Student: The target is a cyclophilin-like domain-containing protein from Actinomycetes.

Target sequence: MAPTEHGRTTRIRVRAEGVVLLGRLDDNPAARALVEQLPVTLTFRHFNAAELISPLHRPLPMAGMPAGADPSPQDIGYYAPSRDLVFYYGDVGFWNGIAILGSFESDLAALAHHDGDVTATVELMQ

Starting nanobody, numbered sequentially along the chain: DVQLQESGGGLVQAGGSLRLSCAASGSVSSFQAMGWWRQAPGKEREFVARILKNGATDLADSVKGRFTISIDSAENTLALQMNRLKPEDTAVYYCFADGNGVYWGQGTQVTVSS

Predicted structure:
Amino acid sequence: MAPTEHGRTTRIRVRAEGVVLLGRLDDNPAARALVEQLPVTLTFRHFNAAELISPLHRPLPMAGMPAGADPSPQDIGYYAPSRDLVFYYGDVGFWNGIAILGSFESDLAALAHHDGDVTATVELMQ
Amino acid sequence: DVQLQESGGGLVQAGGSLRLSCAASGSVSSFQAMGWWRQAPGKEREFVARILKNGATDLADSVKGRFTISIDSAENTLALQMNRLKPEDTAVYYCFADGNGVYWGQGTQVTVSS
Repeated sequence: MAPTEHGRTTRIRVRAEGVVLLGRLDDNPAARALVEQLPVTLTFRHFNAAELISPLHRPLPMAGMPAGADPSPQDIGYYAPSRDLVFYYGDVGFWNGIAILGSFESDLAALAHHDGDVTATVELMQ
Repeated sequence: DVQLQESGGGLVQAGGSLRLSCAASGSVSSFQAMGWWRQAPGKEREFVARILKNGATDLADSVKGRFTISIDSAENTLALQMNRLKPEDTAVYYCFADGNGVYWGQGTQVTVSS
């Protein structure tokens, strides 16, 4: 029998511009669906001075998720109306349609301070 | 409840322009975001554009530089200006609004002929 919470944590890494950031995905329906699409390489753009966003190829299910959320800096989220995977580096307040998928363990500032678009590969850690 | 109604669709030749409007039964300023999706026959519905309450805009790569999204506060409408239209833009265009829920219009047909 697996005795630890180690198996409950889905660890990911984000590789961009010679930087590797580590993160963790929560155990929820939308996050599990994201895992099924990994690895992905996406081009993220800055949006609203608080977000790095990129559309996913396939939508994440929102069934079983709260109607919305108030993300914190370092959160990994999904905005259903635009099908965007989002790395939050600023406060945006409560929004319907946001699902929180997890958070970065590494400081997101390395990507947040990058001028222009960021091409990043999101992948599971073994 | 919020009701959304699209208008301005039609038939246009490639290279032409159309302007879509979306009228809302409530104030457009009360939504956190409004925007457009589209669906071509036999394809999945895809995101086109959104505008946030603070004026920030987000457009799909396939339409950047050709489409512009805006709020007309005086007319209480959301608009989508579509320039340099291509046959690939042919679809039903749906307005959405994000407030205390996500609301959708019934759609307006845009057909771009070669």

Tutor: The structures and outcomes we discuss are unverified predictions from a model, not measurements.

Student: Trial 1 makes three swaps in the binder: Q to F at position 32, R to G at 50 and D to M at 58. What do they replace?

Tutor: Q32, in CDR1, hydrogen-bonds to the target's F94 backbone and rests on W95. In CDR2, R50 forms a salt bridge with target D84 and touches F47, Y79 and S82, while D58 pairs with target R45 and touches F47. The variant ranks worse, with no reliable pose. Removing two salt bridges and a hydrogen bond is a plausible cause, though the swaps cannot be separated.

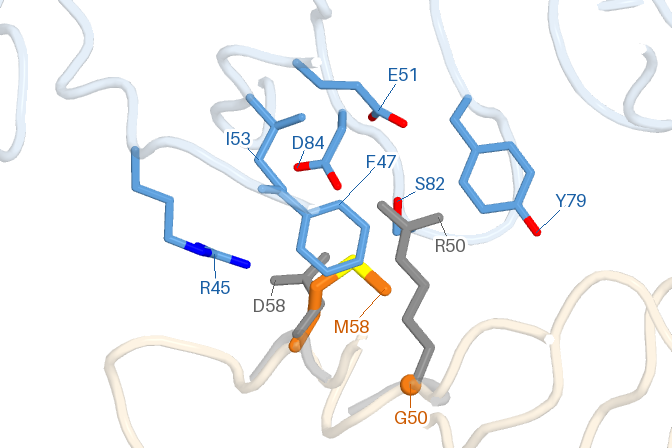
D to M at 58 and R to G at 50, overlaid on the parent's pose near target R45, F47 and D84, with old side chains gray, new ones orange and target residues blue. Only one of the repeated predictions is pictured each time, with dashes for its possible hydrogen bonds; the text goes by what most predictions agree on, which may be fewer bonds.

Student: Trial 2 is L to T at position 52.

Tutor: L52, in CDR2, lies against the target's F47, N48 and W95. The swap is expected to reduce affinity, and the model cannot place the binder with confidence. Threonine is probably too small and polar for these aromatic neighbors.

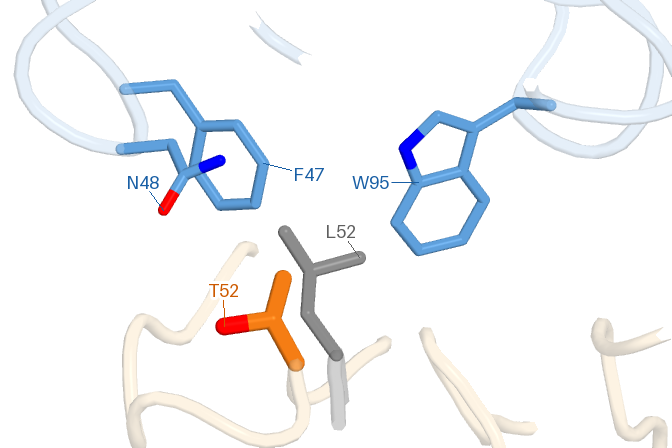
L to T at 52, with target F47, N48 and W95.

Student: What about trial 3, D to H at position 58?

Tutor: D58 pairs with target R45 but also sits near another acid, target D84. Histidine is disfavored by the calculation and leaves the pose uncertain. The salt bridge seems to outweigh any repulsion from D84.

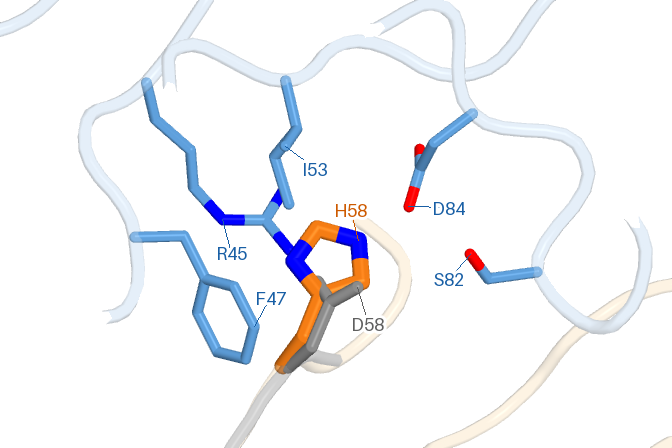
D to H at 58, overlaid on the parent's pose near target R45, F47 and D84.

Student: Trial 4 combines Q to V at position 32, D to H at 98 and N to H at 100.

Tutor: Q32 holds the target's F94 backbone. In CDR3, D98 hydrogen-bonds to target Y79 and touches N96, which N100 only grazes. Predicted affinity falls, and no dependable pose emerges. Lost hydrogen bonds may be responsible, but no single swap can be blamed.

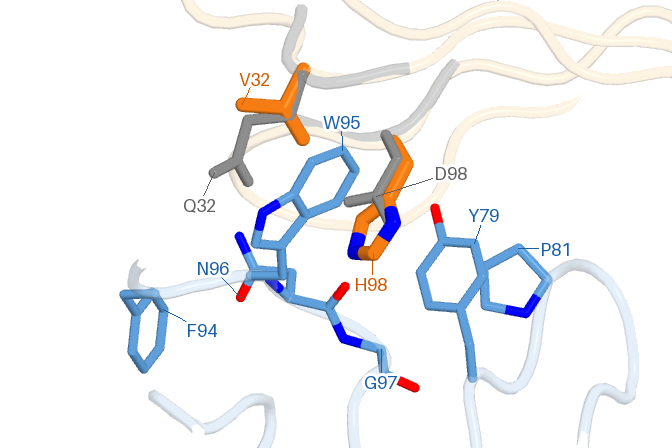
D to H at 98 and Q to V at 32, overlaid on the parent's pose near target Y79, F94, W95 and N96.

Student: Trial 5 is L to W at position 52.

Tutor: This replaces the leucine against target F47, N48 and W95. The design ranks about the same, so the parent stays. The binder docks differently, however, with W52 against target R45, F47 and I53. The large ring may not fit the original spot.

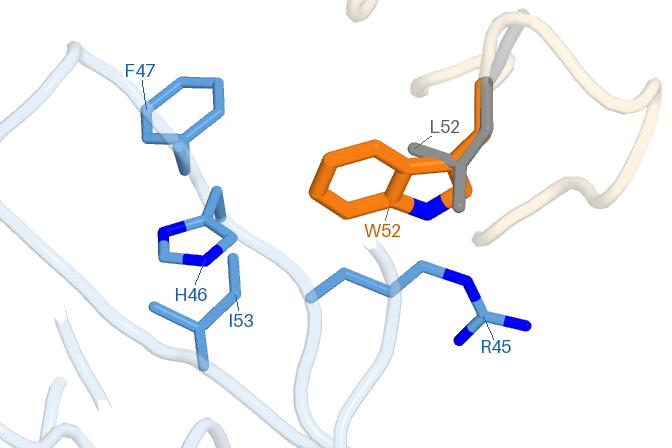
L to W at 52, with the old binder laid onto the new pose near target R45, F47 and I53.

Student: And trial 6, L to I at position 52?

Tutor: The same leucine gives way to its isomer. This is expected to enhance affinity, and the variant becomes the parent. I52 touches the same three target residues, so the contacts don't explain the gain. Its different branching may simply fit better.

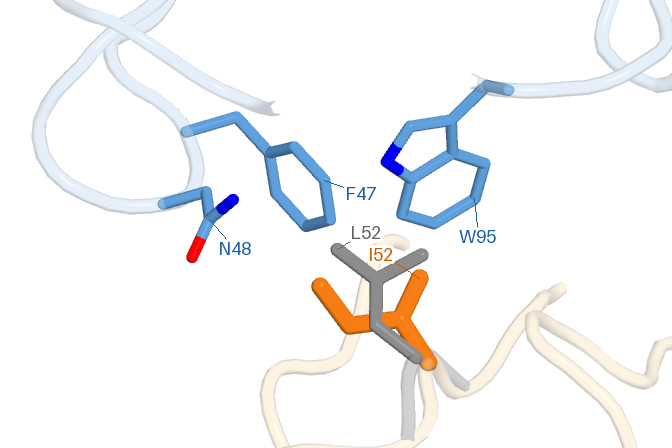
L to I at 52, with target F47, N48 and W95.

Student: Trial 7 is V to F at position 102.

Tutor: V102, in CDR3, only brushes target P81. The variant ranks far better and is the new parent. F102 lies against P81 and reaches target N96 and G97. Aromatic rings sit well on proline and on the exposed backbone of glycine, which likely explains the gain. Elsewhere, binder E44 gains a salt bridge with target R83 and binder A56 meets N48, while binder W37 loses R83 and R50 stops packing against S82.

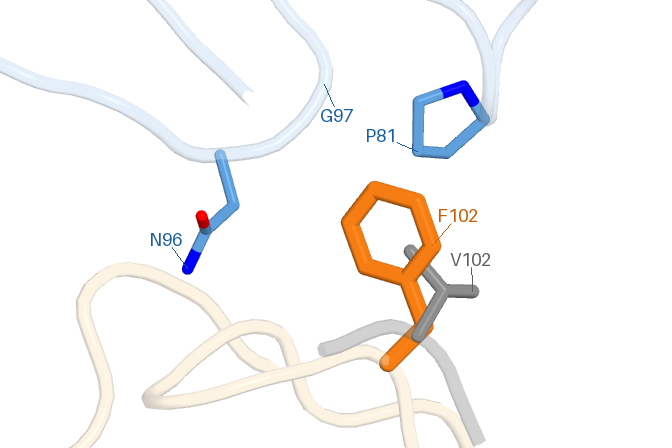
V to F at 102, with target P81, N96 and G97.

Student: What does N to S at position 100 do in trial 8?

Tutor: N100 has just a glancing contact with target N96. Predicted affinity is essentially unchanged, and the parent stays. Serine is equally peripheral, so there is probably little to gain or lose.

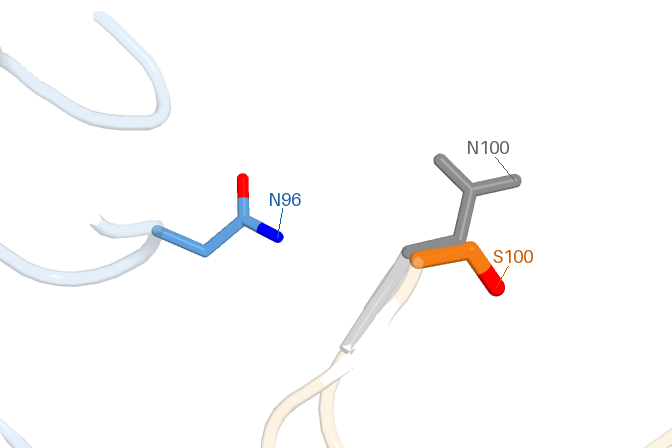
N to S at 100, with target N96.

Student: Trial 9 is F to I at position 102.

Tutor: F102 spans target P81, N96 and G97. Predicted affinity falls sharply. Isoleucine keeps P81 and N96 but misses G97, and the salt bridge from binder E44 to target R83 disappears. Being hydrophobic is apparently not enough without the ring's reach and flat face.

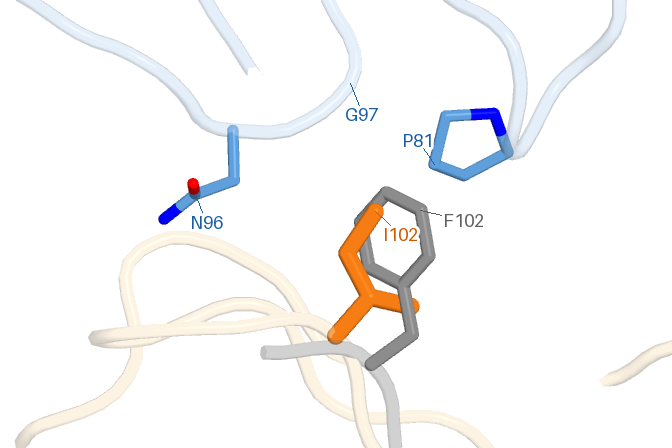
F to I at 102, with target P81, N96 and G97.

Student: Trial 10 brings F to L at position 31, A to M at 33 and N to S at 100.

Tutor: In CDR1, F31 has no lasting target contact and A33 touches target W95, while N100 in CDR3 skims N96. The set is favored by the calculation, and all three swaps are carried forward. M33 reaches target Y79 as well as W95, whereas L31 and S100 add no contacts. A flexible, nonpolar chain bridging two rings is an attractive explanation, but this trial does not isolate it.

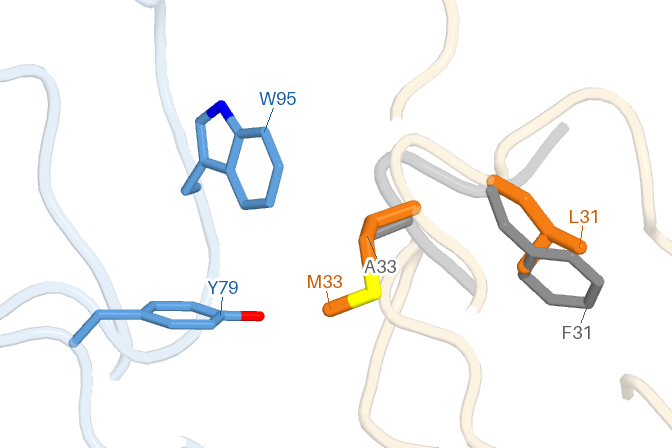
A to M at 33 and F to L at 31, with target Y79 and W95.

Student: Trial 11 has M to A at position 33, N to G at 54 and F to I at 102.

Tutor: M33 touches target Y79 and W95, N54 in CDR2 hydrogen-bonds to target N48, and F102 covers P81, N96 and G97. The combination ranks far worse. A33 loses Y79, G54 makes no stable contact, and I102 misses G97. All three losses could contribute.

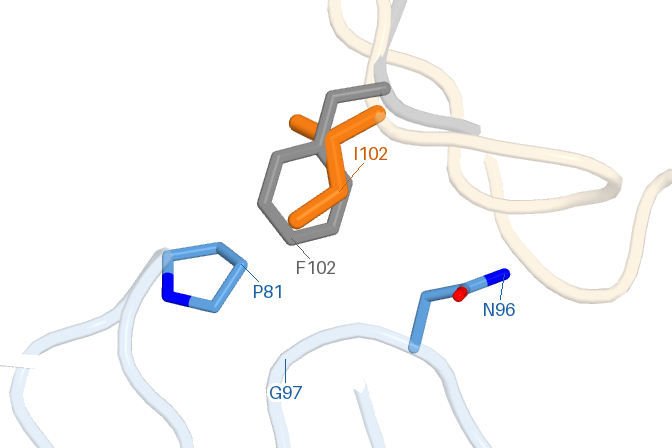
F to I at 102, with target P81, N96 and G97.

Student: How about I to H at position 52, in trial 12?

Tutor: I52 nestles among target F47, N48 and W95. The swap is expected to hurt. Histidine keeps N48 and W95 but lets go of F47, suggesting that a polar ring fills this spot less well than a compact hydrocarbon.

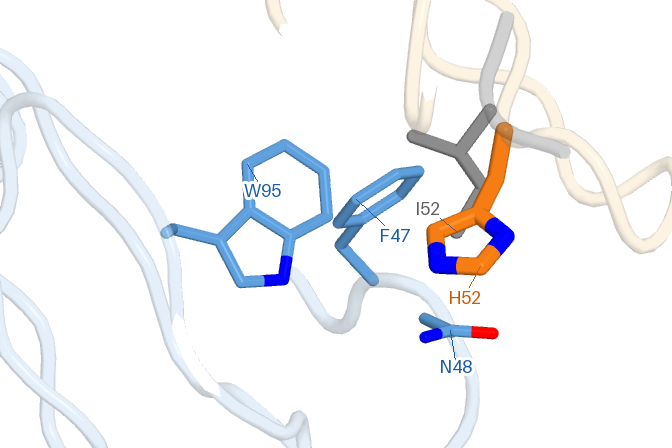
I to H at 52, with target F47, N48 and W95.

Student: Trial 13 makes F to I at position 102 alone, on the current parent.

Tutor: Here too, F102 rests on target P81, N96 and G97. The calculation disfavors the swap. I102 retains only N96, and a new hydrogen bond from binder D98 to N96 evidently does not compensate. The ring's broader coverage seems to matter in both parents.

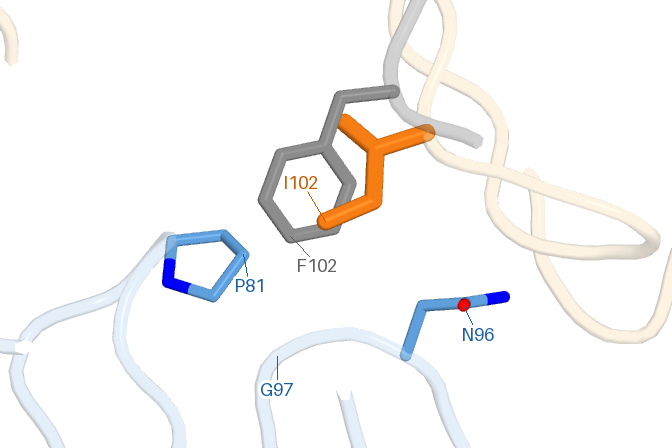
F to I at 102, with target P81, N96 and G97.

Student: Trial 14 is S to N at position 100.

Tutor: S100 sits at the fringe of target N96. The ranking hardly moves, so serine stays. Asparagine makes the same faint contact, which suggests that the gain in trial 10 comes from position 31, position 33 or both.

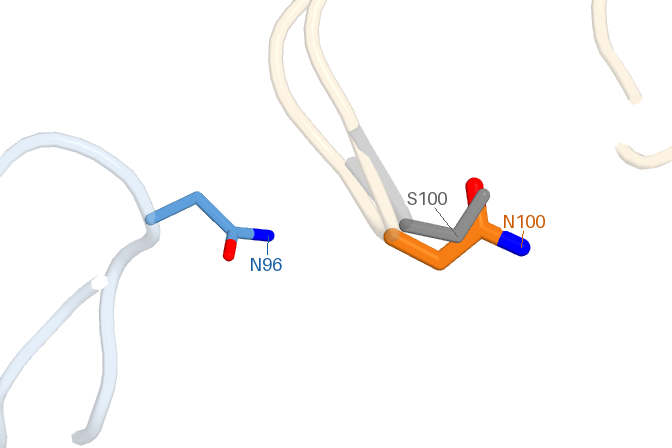
S to N at 100, with target N96.

Student: Trial 15 combines D to Y at position 58, D to T at 98 and S to D at 100.

Tutor: D58 pairs with target R45, D98 hydrogen-bonds to Y79, and S100 grazes N96. Together the swaps are expected to reduce affinity greatly. The binder moves to another site, where Y58 touches target D107, T98 meets A110 and H113 and hydrogen-bonds to H114, and D100 brushes H114 and D115. Losing both polar links may unseat the original pose, though each swap's share is unknown.

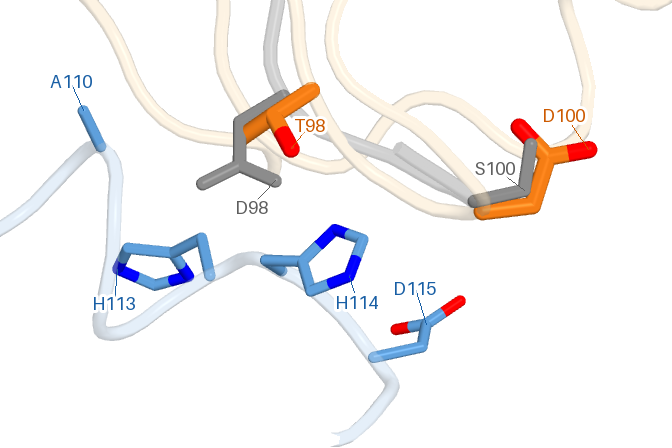
D to T at 98 and S to D at 100, with the old binder laid onto the new pose near target A110, H113, H114 and D115.

Student: Trial 16 has T to I at position 57, L to K at 59 and D to S at 98.

Tutor: In CDR2, T57 lightly touches target F47 and L59 lightly touches target R45, while D98 in CDR3 bonds to Y79. Predicted affinity stays about level, and the parent is kept. I57 remains marginal, K59 hydrogen-bonds to target R45 through its backbone, and S98 only skims Y79 and N96. Binder F102 also loses G97. Gains and losses may cancel, or the D98 bond may matter little.

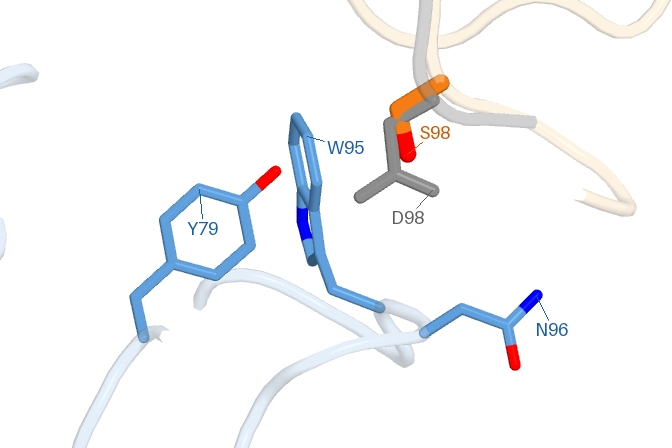
D to S at 98, with target Y79, W95 and N96.

Student: Trial 17 is R to N at position 50.

Tutor: R50 forms a salt bridge with target D84 and hydrogen-bonds to S82, although it lies near the positive target R45. The variant ranks far worse and has no trustworthy pose. Asparagine is short and neutral, so it probably cannot replace the link to D84.

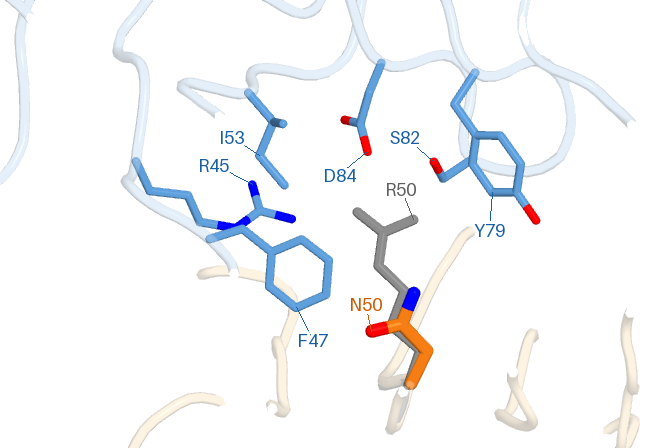
R to N at 50, overlaid on the parent's pose near target R45, S82 and D84.

Student: Which design is best overall?

Tutor: The one from trial 10, which carries L31, M33, I52, S100 and F102. It ranks far better than the start, with a confidently predicted interface.

Its sequence: DVQLQESGGGLVQAGGSLRLSCAASGSVSSLQMMGWWRQAPGKEREFVARIIKNGATDLADSVKGRFTISIDSAENTLALQMNRLKPEDTAVYYCFADGSGFYWGQGTQVTVSS

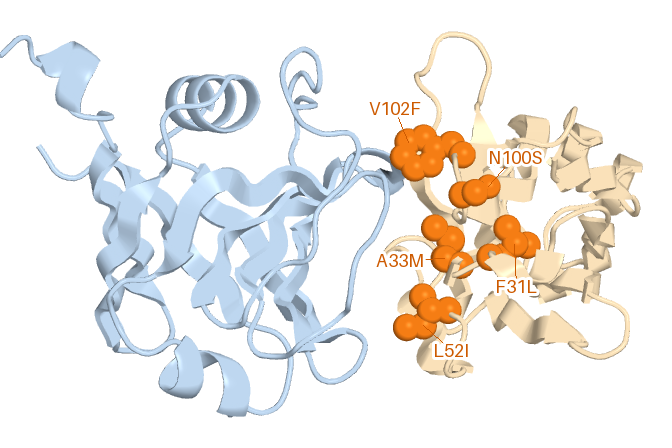
The final complex, with the target pale blue, the binder pale orange and the side chains that differ from the start as orange spheres.

Student: So what does this target want from a binder?

Tutor: The predictions favor shaped nonpolar contacts alongside paired charges. Binder position 102 does best with phenylalanine's ring over target P81, N96 and G97. Position 52 prefers isoleucine against target F47, N48 and W95. Methionine at 33 plausibly helps by bridging Y79 and W95, though it is never tested alone. Arginine at 50 and aspartate at 58 complement the target's D84 and R45.

In the model, the binder's framework adds support, with W37, F47 and E44 meeting the target's P81 to R83 stretch. Binder Q32, N54 and D98 supply hydrogen bonds of uncertain individual value, while position 100 accepts serine or asparagine.

The calculations argue against smaller aliphatic residues at 102, polar ones at 52, and giving up the charge at 50 or 58.